An acidic protein surface poses a problem of balance: its carboxylates and exposed backbone need water or polar partners, while the hydrophobic side chains between them favor burial. The Fe-S assembly protein IscX from Chloroflexota presented such a surface to an antibody Fv. Every structure and outcome described here came from computation, and no affinity was measured.

Target sequence: MSINPPANSLYWEATYAIARCLRETYPEMDVETVGFGQLLELVTALPGFADDPALANEAILNDILREWFEETHNE

Starting design: VH: EVQLVESGGGLVQPGGSLRLSCVASGFTFSKYTMNWVRQAPGKGLEWLSYIVSNGRSTYYADSVKGRFTISRDNAKNSMYLQMNSLRAEDTAVYYCVRFINKGLKTPSPDDFDSWGQGTLVTVSS VL: DIVMTQSPLSLPVTPGEPASISCRSSQSLLIFSNNFLDWYLQKPGQSPQLLIYLASRRASGVPDRFSGSGSGTDFTLKISRVEAEDVGVYYCMQDYWPRTFGQGTRLEIK

Predicted complex (target, then binder):
């Protein structure tokens, strides 16, 4: 579980860390059916998310979604 | 049974303000993003805004950005739309909406969309 | 914002005959293998209801005479045999980001 929330704070640049947290939070999610709008909702709702939601862009969201897909499909 | 009930509509002059409410029941309100959609009389649907489950993020259509504010109170199973600087083109039926949760591999019937019956806002000079 | 354009805007049909409605988006709605395009029906005096999501998947309780197809920017809703209860206004909506509706197609029995 989270041990130190300040050390585990999530910012947009940490796309791999965000993807891992999404995998752990939503292990049953069908990632291929998650659009960018919903992804923004899910990331900004993560307890450790500390960045400004308005700074999201399609490139960042696409990177997160692609990494999340890969983590789900490497099992 | 999922229910969404809007209230707070009425007649208001241009430049005025109204606050709409939506009370939810039949599902765990705090787990879902909620939306406002409007429909001018005889016209099409226009998506306006959403607010994420914990209230930390909101998004607005350009037509209302800066004038409308969405908010929620999860303890009361309620969502709100504060409408300021109202214009004649804001005249519409306003719907509270929970759209389908698409991330589900096997959606149940309760995972699909839910709409309230709408509340009418008339902005008339 | 992504512009959604429907055609036709008015569609008179004879009961029992097929109907087809087109929707075009100003950019691709494809992510991975799915297109983020939904179809709604608003029957007279009612709130809208979801018919099709992810371009081709029927929502719960929607009759199989309704089908959706298309990819990228071009999408079609088909009704194989129109019934009287199908009267209303049909909207496409993109759920790519954030959300926008088409102008609507009014389906009427002639």
């Amino acid at each position: 579980m989270s041990i130190n929330p300040p050390a585990n704070s999530l910012y947009w640049e940490a796309t791999y860390a965000i993807a891992r947290c999404l995998r752990e939070t939503y292990p049953e999610m069908d990632v291929e059916t998650v659009g960018f709008g919903q992804l923004l909702e899910l990331v900004t709702a993560l307890p450790g998310f500390a960045d400004d939601p308005a700074l999201a862009n399609e490139a960042i969201l696409n990177d997160i979604l692609r990494e999340w897909f890969e983590e789900t499909h490497n099992e | 049974e999922v229910q969404l009930v809007e209230s707070g509509g009425g007649l208001v002059q241009p430049g005025g303000s109204l606050r709409l409410s939506c009370v939810a029941s039949g599902f765990t309100f705090s787990k879902y993003t909620m939306n406002w959609v409007r429909q001018a009389p005889g016209k099409g649907l226009e998506w306006l805004s959403y607010i994420v489950s914990n209230g930390r993020s909101t998004y607005y259509a350009d037509s209302v950005k800066g004038r409308f504010t969405i908010s929620r109170d999860n303890a009361k199973n309620s969502m709100y739309l504060q409408m300021n600087s109202l214009r004649a083109e804001d005249t519409a039926v306003y719907y509270c909406v929970r759209f389908i949760n698409k991330g589900l591999k096997t959606p149940s019937p309760d995972d699909f969309d839910s709409w309230g019956q709408g509340t009418l806002v008339t902005v008339s000079s | 914002d992504i512009v959604m354009t429907q055609s036709p805007l008015s569609l008179p049909v004879t009961p029992g005959e097929p109907a087809s409605i087109s929707c075009r988006s100003s950019q691709s709605l494809l992510i991975f293998s799915n297109n983020f395009l939904d179809w709604y029906l608003q029957k007279p005096g009612q709130s809208p209801q979801l018919l099709i999501y992810l371009a081709s998947r029927r929502a719960s309780g929607v009759p199989d005479r309704f089908s959706g197809s298309g990819s990228g920017t071009d999408f079609t809703l088909k009704i194989s045999r129109v019934e009287a209860e199908d009267v209303g206004v049909y909207y496409c909506m993109q759920d790519y980001w954030p959300r926008t509706f088409g102008q609507g197609t009014r389906l009427e029995i002639k």

Binder residues are labelled heavy or light, and numbering runs sequentially along each chain. In the starting model, the heavy chain met target Glu41, Thr44 and Ala45 and reached the loop at Asp30, while the light chain covered target Phe36, Leu61, Leu65 and Phe69.

The first candidate put tryptophan in place of heavy Gly103, a CDR-H3 residue that shared a backbone hydrogen bond with target Asp30. Against the starting design, the change was predicted to leave a far poorer binder. No reliable bound structure emerged. A bulky indole probably could not fit where the two backbones came so close, and the starting sequence remained the working design.

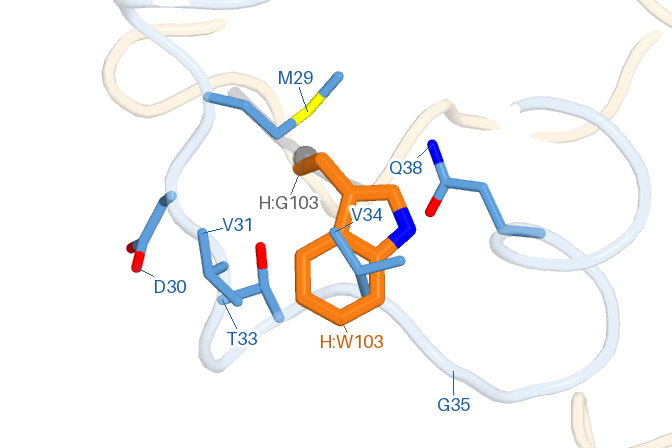
Tryptophan (orange) in place of heavy Gly103 (gray), laid onto the earlier pose near target Asp30, Thr33 and Gln38 (blue). Only one of the repeated predictions is pictured each time, with dashes for its possible hydrogen bonds; the text goes by what most predictions agree on, which may be fewer bonds.

The next candidate had serine in place of heavy Leu104, leucine in place of light Phe32 and aspartate in place of light Ser33. Leu104 had only grazed the target, Phe32 had rested against target Glu32, Leu65, Arg66 and Phe69, and Ser33 had hydrogen-bonded to that glutamate. Judged against the working design, the modelled hold was much looser. The complex was too uncertain to interpret, though losing the ring or setting two carboxylates together could each have hurt.

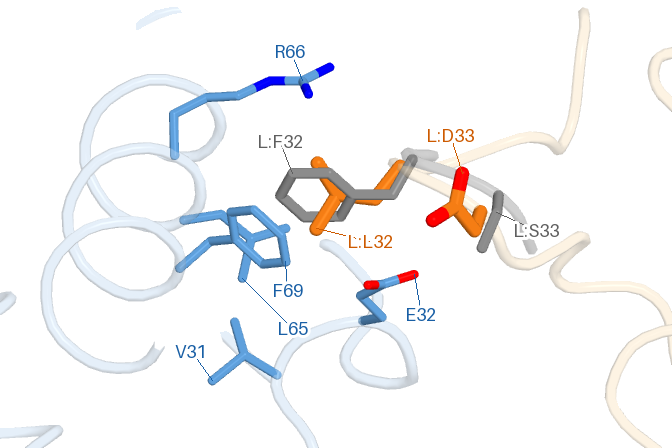
Leucine in place of light Phe32 and aspartate in place of light Ser33, laid onto the earlier pose near target Glu32, Leu65 and Phe69.

Three heavy-chain changes followed: proline in place of Thr33, histidine in place of Tyr50 and isoleucine in place of Arg56. Thr33 and Tyr50 had both contacted target Glu41, while Arg56 had brushed target Pro47 and Phe49. The predicted affinity trailed that of the working design by a wide margin, with no dependable pose. Disruption around Glu41 was plausible, but no single change could be blamed.

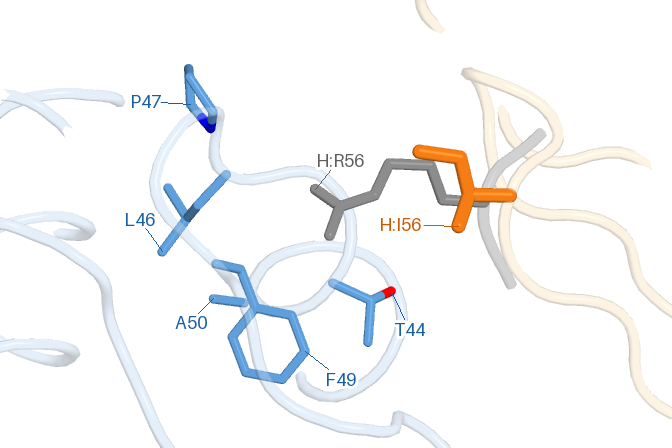
Isoleucine in place of heavy Arg56, laid onto the earlier pose near target Thr44, Pro47 and Phe49.

Histidine in place of light Phe32 altered only the ring lying against target Leu65 and Phe69. Computed binding strength seemed far lower than for the working design, and the binder could not be placed with confidence. A smaller, polar ring probably suited this hydrophobic patch poorly.

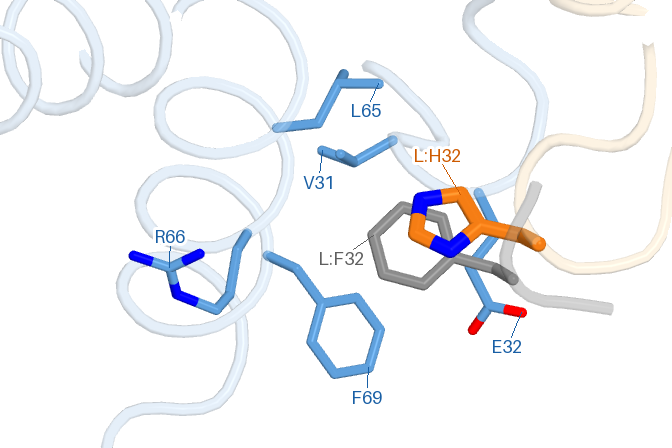
Histidine in place of light Phe32, with target Glu32, Leu65, Arg66 and Phe69.

Alanine in place of heavy Thr33 trimmed a side chain that had touched and hydrogen-bonded to target Glu41. The predicted outcome for engagement was an improvement, and this became the working design. Alanine scarcely reached Glu41, and heavy Tyr50 lost its contact there, but heavy Ser53 gained a hydrogen bond to it. Heavy Asn54 switched from the backbone of target Ala45 to that of Thr44. The smaller residue may have let CDR-H2 settle differently.

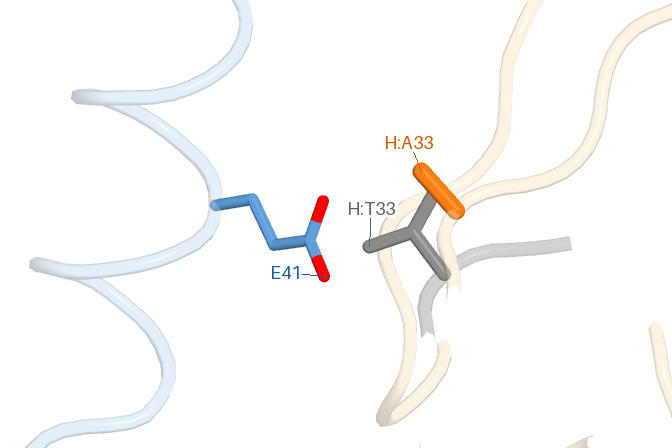
Alanine in place of heavy Thr33, with target Glu41.

Another heavy-chain candidate had serine in place of Val52, alanine in place of Gly103 and glutamate in place of Pro109. Val52 had leaned on target Glu41, the Gly103 backbone had bonded to target Asp30 and Gln38, and Pro109 had made no lasting contact. Against the working design, these changes were predicted to leave a much poorer binder. No trustworthy pose resulted. Even a methyl at position 103 may have been too much, although it was not tested alone.

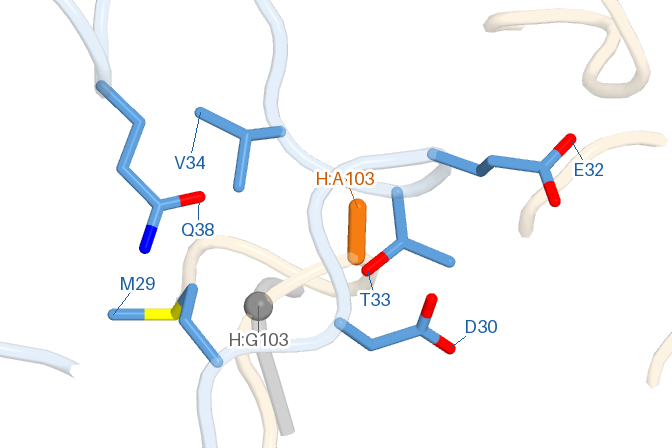
Alanine in place of heavy Gly103, laid onto the earlier pose near target Asp30, Thr33 and Gln38.

Next came tyrosine in place of heavy Arg56, glycine in place of light Ser33 and glutamate in place of light Trp97. Arg56 had bonded to the backbone of target Thr44, Ser33 had bonded to target Glu32, and Trp97 had covered target Phe36, Gly37, Glu58 and Leu61. The modelled hold was far looser than the working design's. Without a credible complex, the three effects could not be separated.

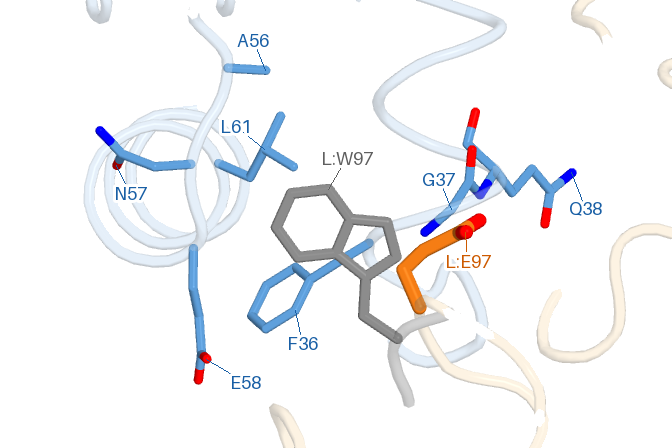
Glutamate in place of light Trp97, laid onto the earlier pose near target Phe36, Glu58 and Leu61.

A further candidate combined serine in place of heavy Lys102, tryptophan in place of light Phe32 and histidine in place of light Trp97. The lysine's backbone had bonded to target Thr33, and the two rings had covered the patches around target Leu65 and Phe36, respectively. Predicted affinity fell far behind that of the working design. Ser102 kept the backbone bond and added another, and His97 lay against target Phe36, Gly37 and Leu40. Trp32 still met the hydrophobic patch, but both it and light Ser33 lost target Glu32, while heavy Ser53 lost its bond to target Glu41. The larger ring may have displaced CDR-L1, though the other changes could also have mattered.

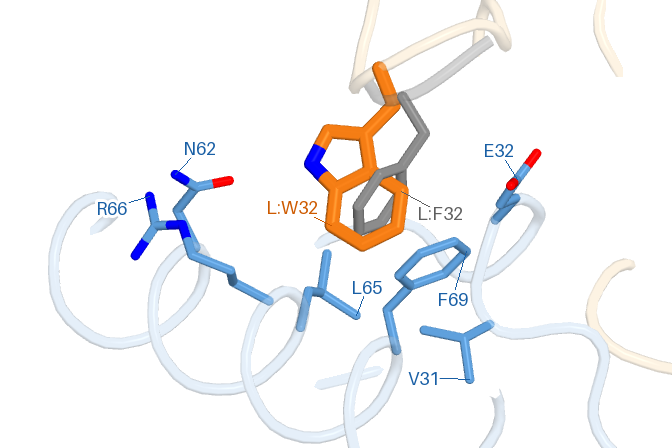
Tryptophan in place of light Phe32, with target Glu32, Leu65, Arg66 and Phe69.

Aspartate in place of light Phe32 was then tried alone, at the contact with target Glu32, Leu65, Arg66 and Phe69. Computed binding seemed much weaker than for the working design, and the pose was unresolved. A short carboxylate would probably leave the hydrophobic patch uncovered and repel Glu32.

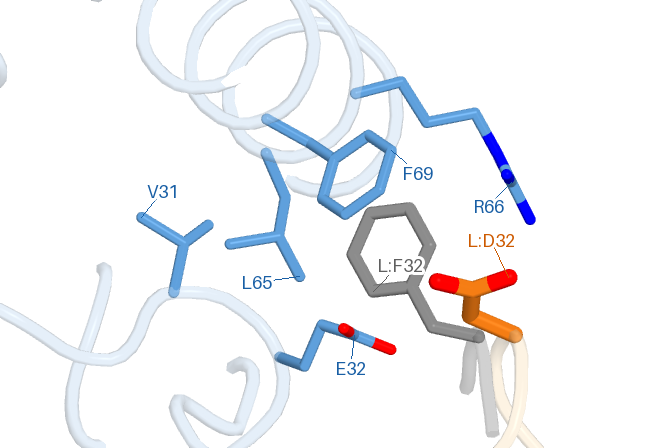
Aspartate in place of light Phe32, laid onto the earlier pose near target Glu32, Leu65 and Phe69.

The heavy chain next received threonine in place of Ala33, leucine in place of Ile100 and tyrosine in place of Phe112. Ala33 had just grazed target Glu41, and the others had no consistent target contact. The predicted outcome was improved engagement, so all three changes were carried forward. Thr33 again bonded to Glu41, heavy Tyr50 returned to it, and heavy Val52 and Asn54 engaged target Ala45. The bonds from heavy Ser53 to Glu41, and from heavy Asn54 and Arg56 to target Thr44, disappeared. Since only Leu100 and Tyr112 now differed from the start, one or both probably helped indirectly, perhaps by shaping CDR-H3.

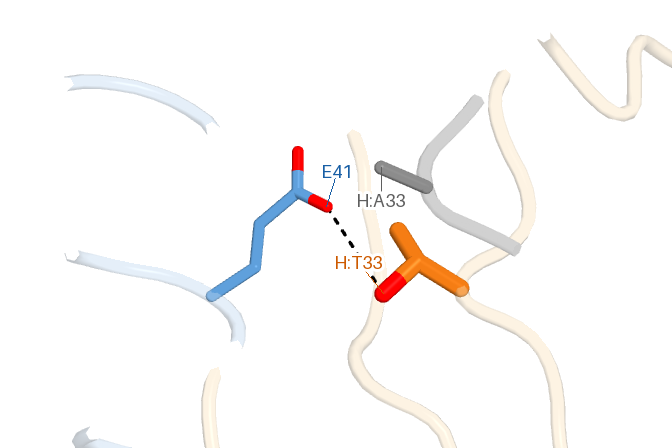
Threonine in place of heavy Ala33, with target Glu41.

Arginine in place of heavy Asn54 replaced an amide that had rested on target Ala45 and bonded to its backbone. Against the working design, this was predicted to leave a far poorer binder. No convincing complex formed in the model. The long, charged side chain probably could not reproduce such a close contact.

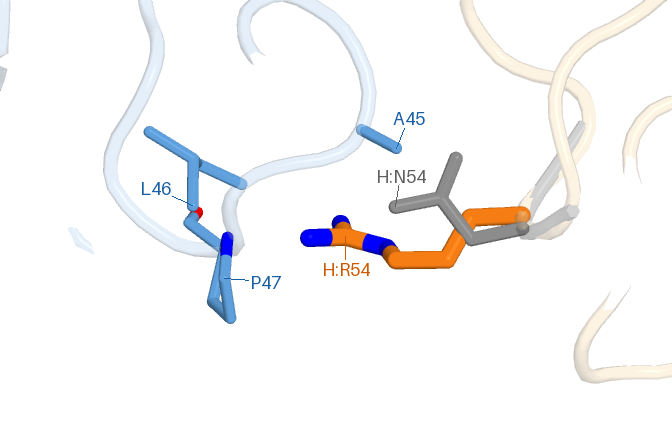
Arginine in place of heavy Asn54, laid onto the earlier pose near target Ala45, Leu46 and Pro47.

Aspartate in place of light Trp97 replaced a ring spanning target Phe36, Gly37, Leu40, Asn57, Glu58 and Leu61. The modelled hold was neither appreciably firmer nor looser than the working design's, and tryptophan stayed. Aspartate only skimmed Phe36 and Gly37, so the contacts did not explain the tolerance.

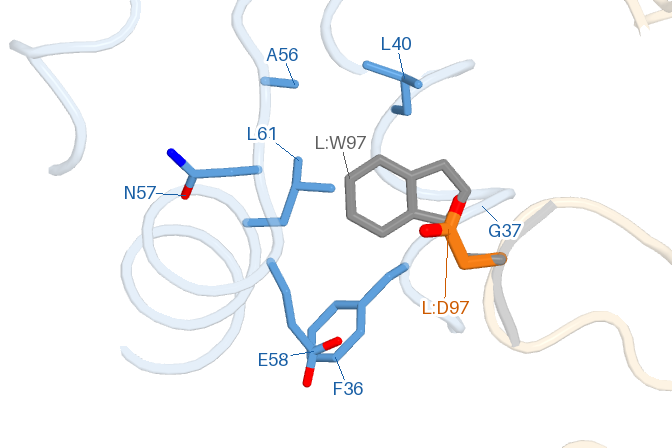
Aspartate in place of light Trp97, with target Phe36, Gly37, Glu58 and Leu61.

Valine in place of heavy Gly103 revisited the backbone bond with target Asp30. Predicted affinity lagged far behind that of the working design, and the binding geometry was uncertain. The position probably needed glycine's small size or its unusual backbone freedom.

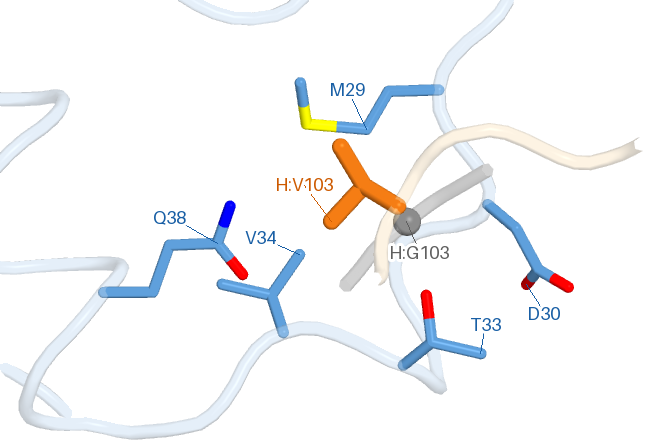
Valine in place of heavy Gly103, with target Asp30, Thr33 and Gln38.

Methionine in place of heavy Arg56 exchanged a side chain that by then bonded to the backbone of target Pro47. Computed binding strength seemed higher than for the working design, and the change was kept. Methionine made no persistent target contact, which left the gain unexplained.

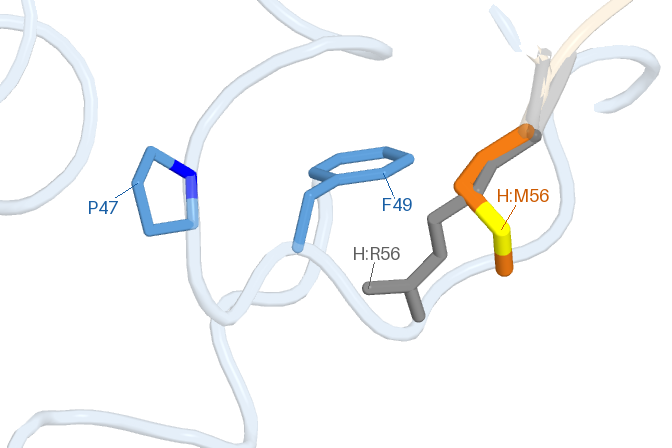
Methionine in place of heavy Arg56, with target Pro47 and Phe49.

Another candidate had serine in place of heavy Gly103, methionine in place of light Asn34 and lysine in place of light Leu54. The old residues had held one target loop, through backbone bonds to Asp30 and Glu32 and contact with Thr33, respectively. The predicted outcome was a large loss of engagement relative to the working design, with no reliable pose. This matched the other replacements of Gly103, although the light-chain changes may have contributed.

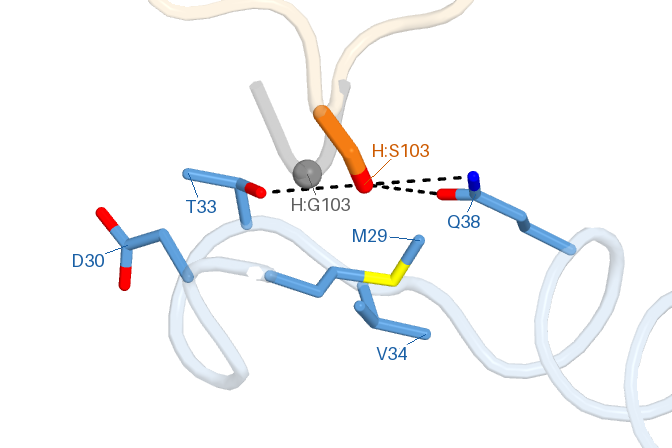
Serine in place of heavy Gly103, with target Asp30, Thr33 and Gln38.

The best design overall therefore carried three heavy-chain changes: methionine in place of Arg56, leucine in place of Ile100 and tyrosine in place of Phe112. It was predicted to bind far better than the start, with a confidently modelled interface.

Final design: VH: EVQLVESGGGLVQPGGSLRLSCVASGFTFSKYTMNWVRQAPGKGLEWLSYIVSNGMSTYYADSVKGRFTISRDNAKNSMYLQMNSLRAEDTAVYYCVRFLNKGLKTPSPDDYDSWGQGTLVTVSS VL: DIVMTQSPLSLPVTPGEPASISCRSSQSLLIFSNNFLDWYLQKPGQSPQLLIYLASRRASGVPDRFSGSGSGTDFTLKISRVEAEDVGVYYCMQDYWPRTFGQGTRLEIK

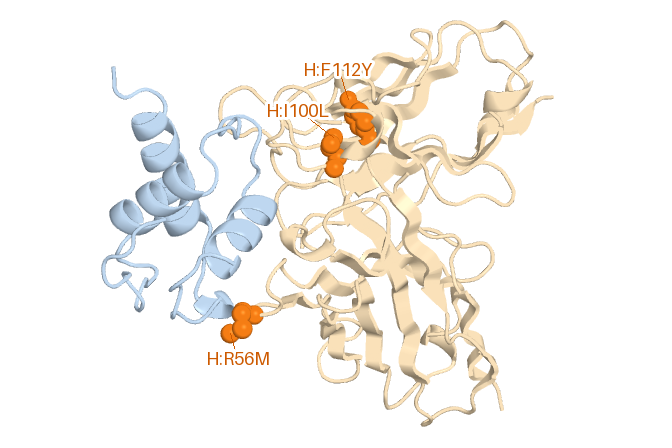
The final complex, with the target pale blue, the binder pale orange and the side chains that differ from the start as orange spheres.

The predictions favored a close fit to the target loop around Asp30, with glycine at heavy 103, and phenylalanine at light 32 against target Leu65 and Phe69. They favored a short amide at heavy 54 for the backbone of target Ala45, and polar partners for target Glu41, finally supplied by heavy Thr33 and a salt bridge from light Arg99, although alanine also served at heavy 33. Light Tyr96 and Trp97 covered target Phe36, but the tryptophan mattered less than its broad contact suggested. The changes to avoid were any side chain at heavy 103, polar or charged replacements at light 32, and arginine at heavy 54. The lasting predicted gains came from keeping the central contacts and adjusting residues beside or behind them.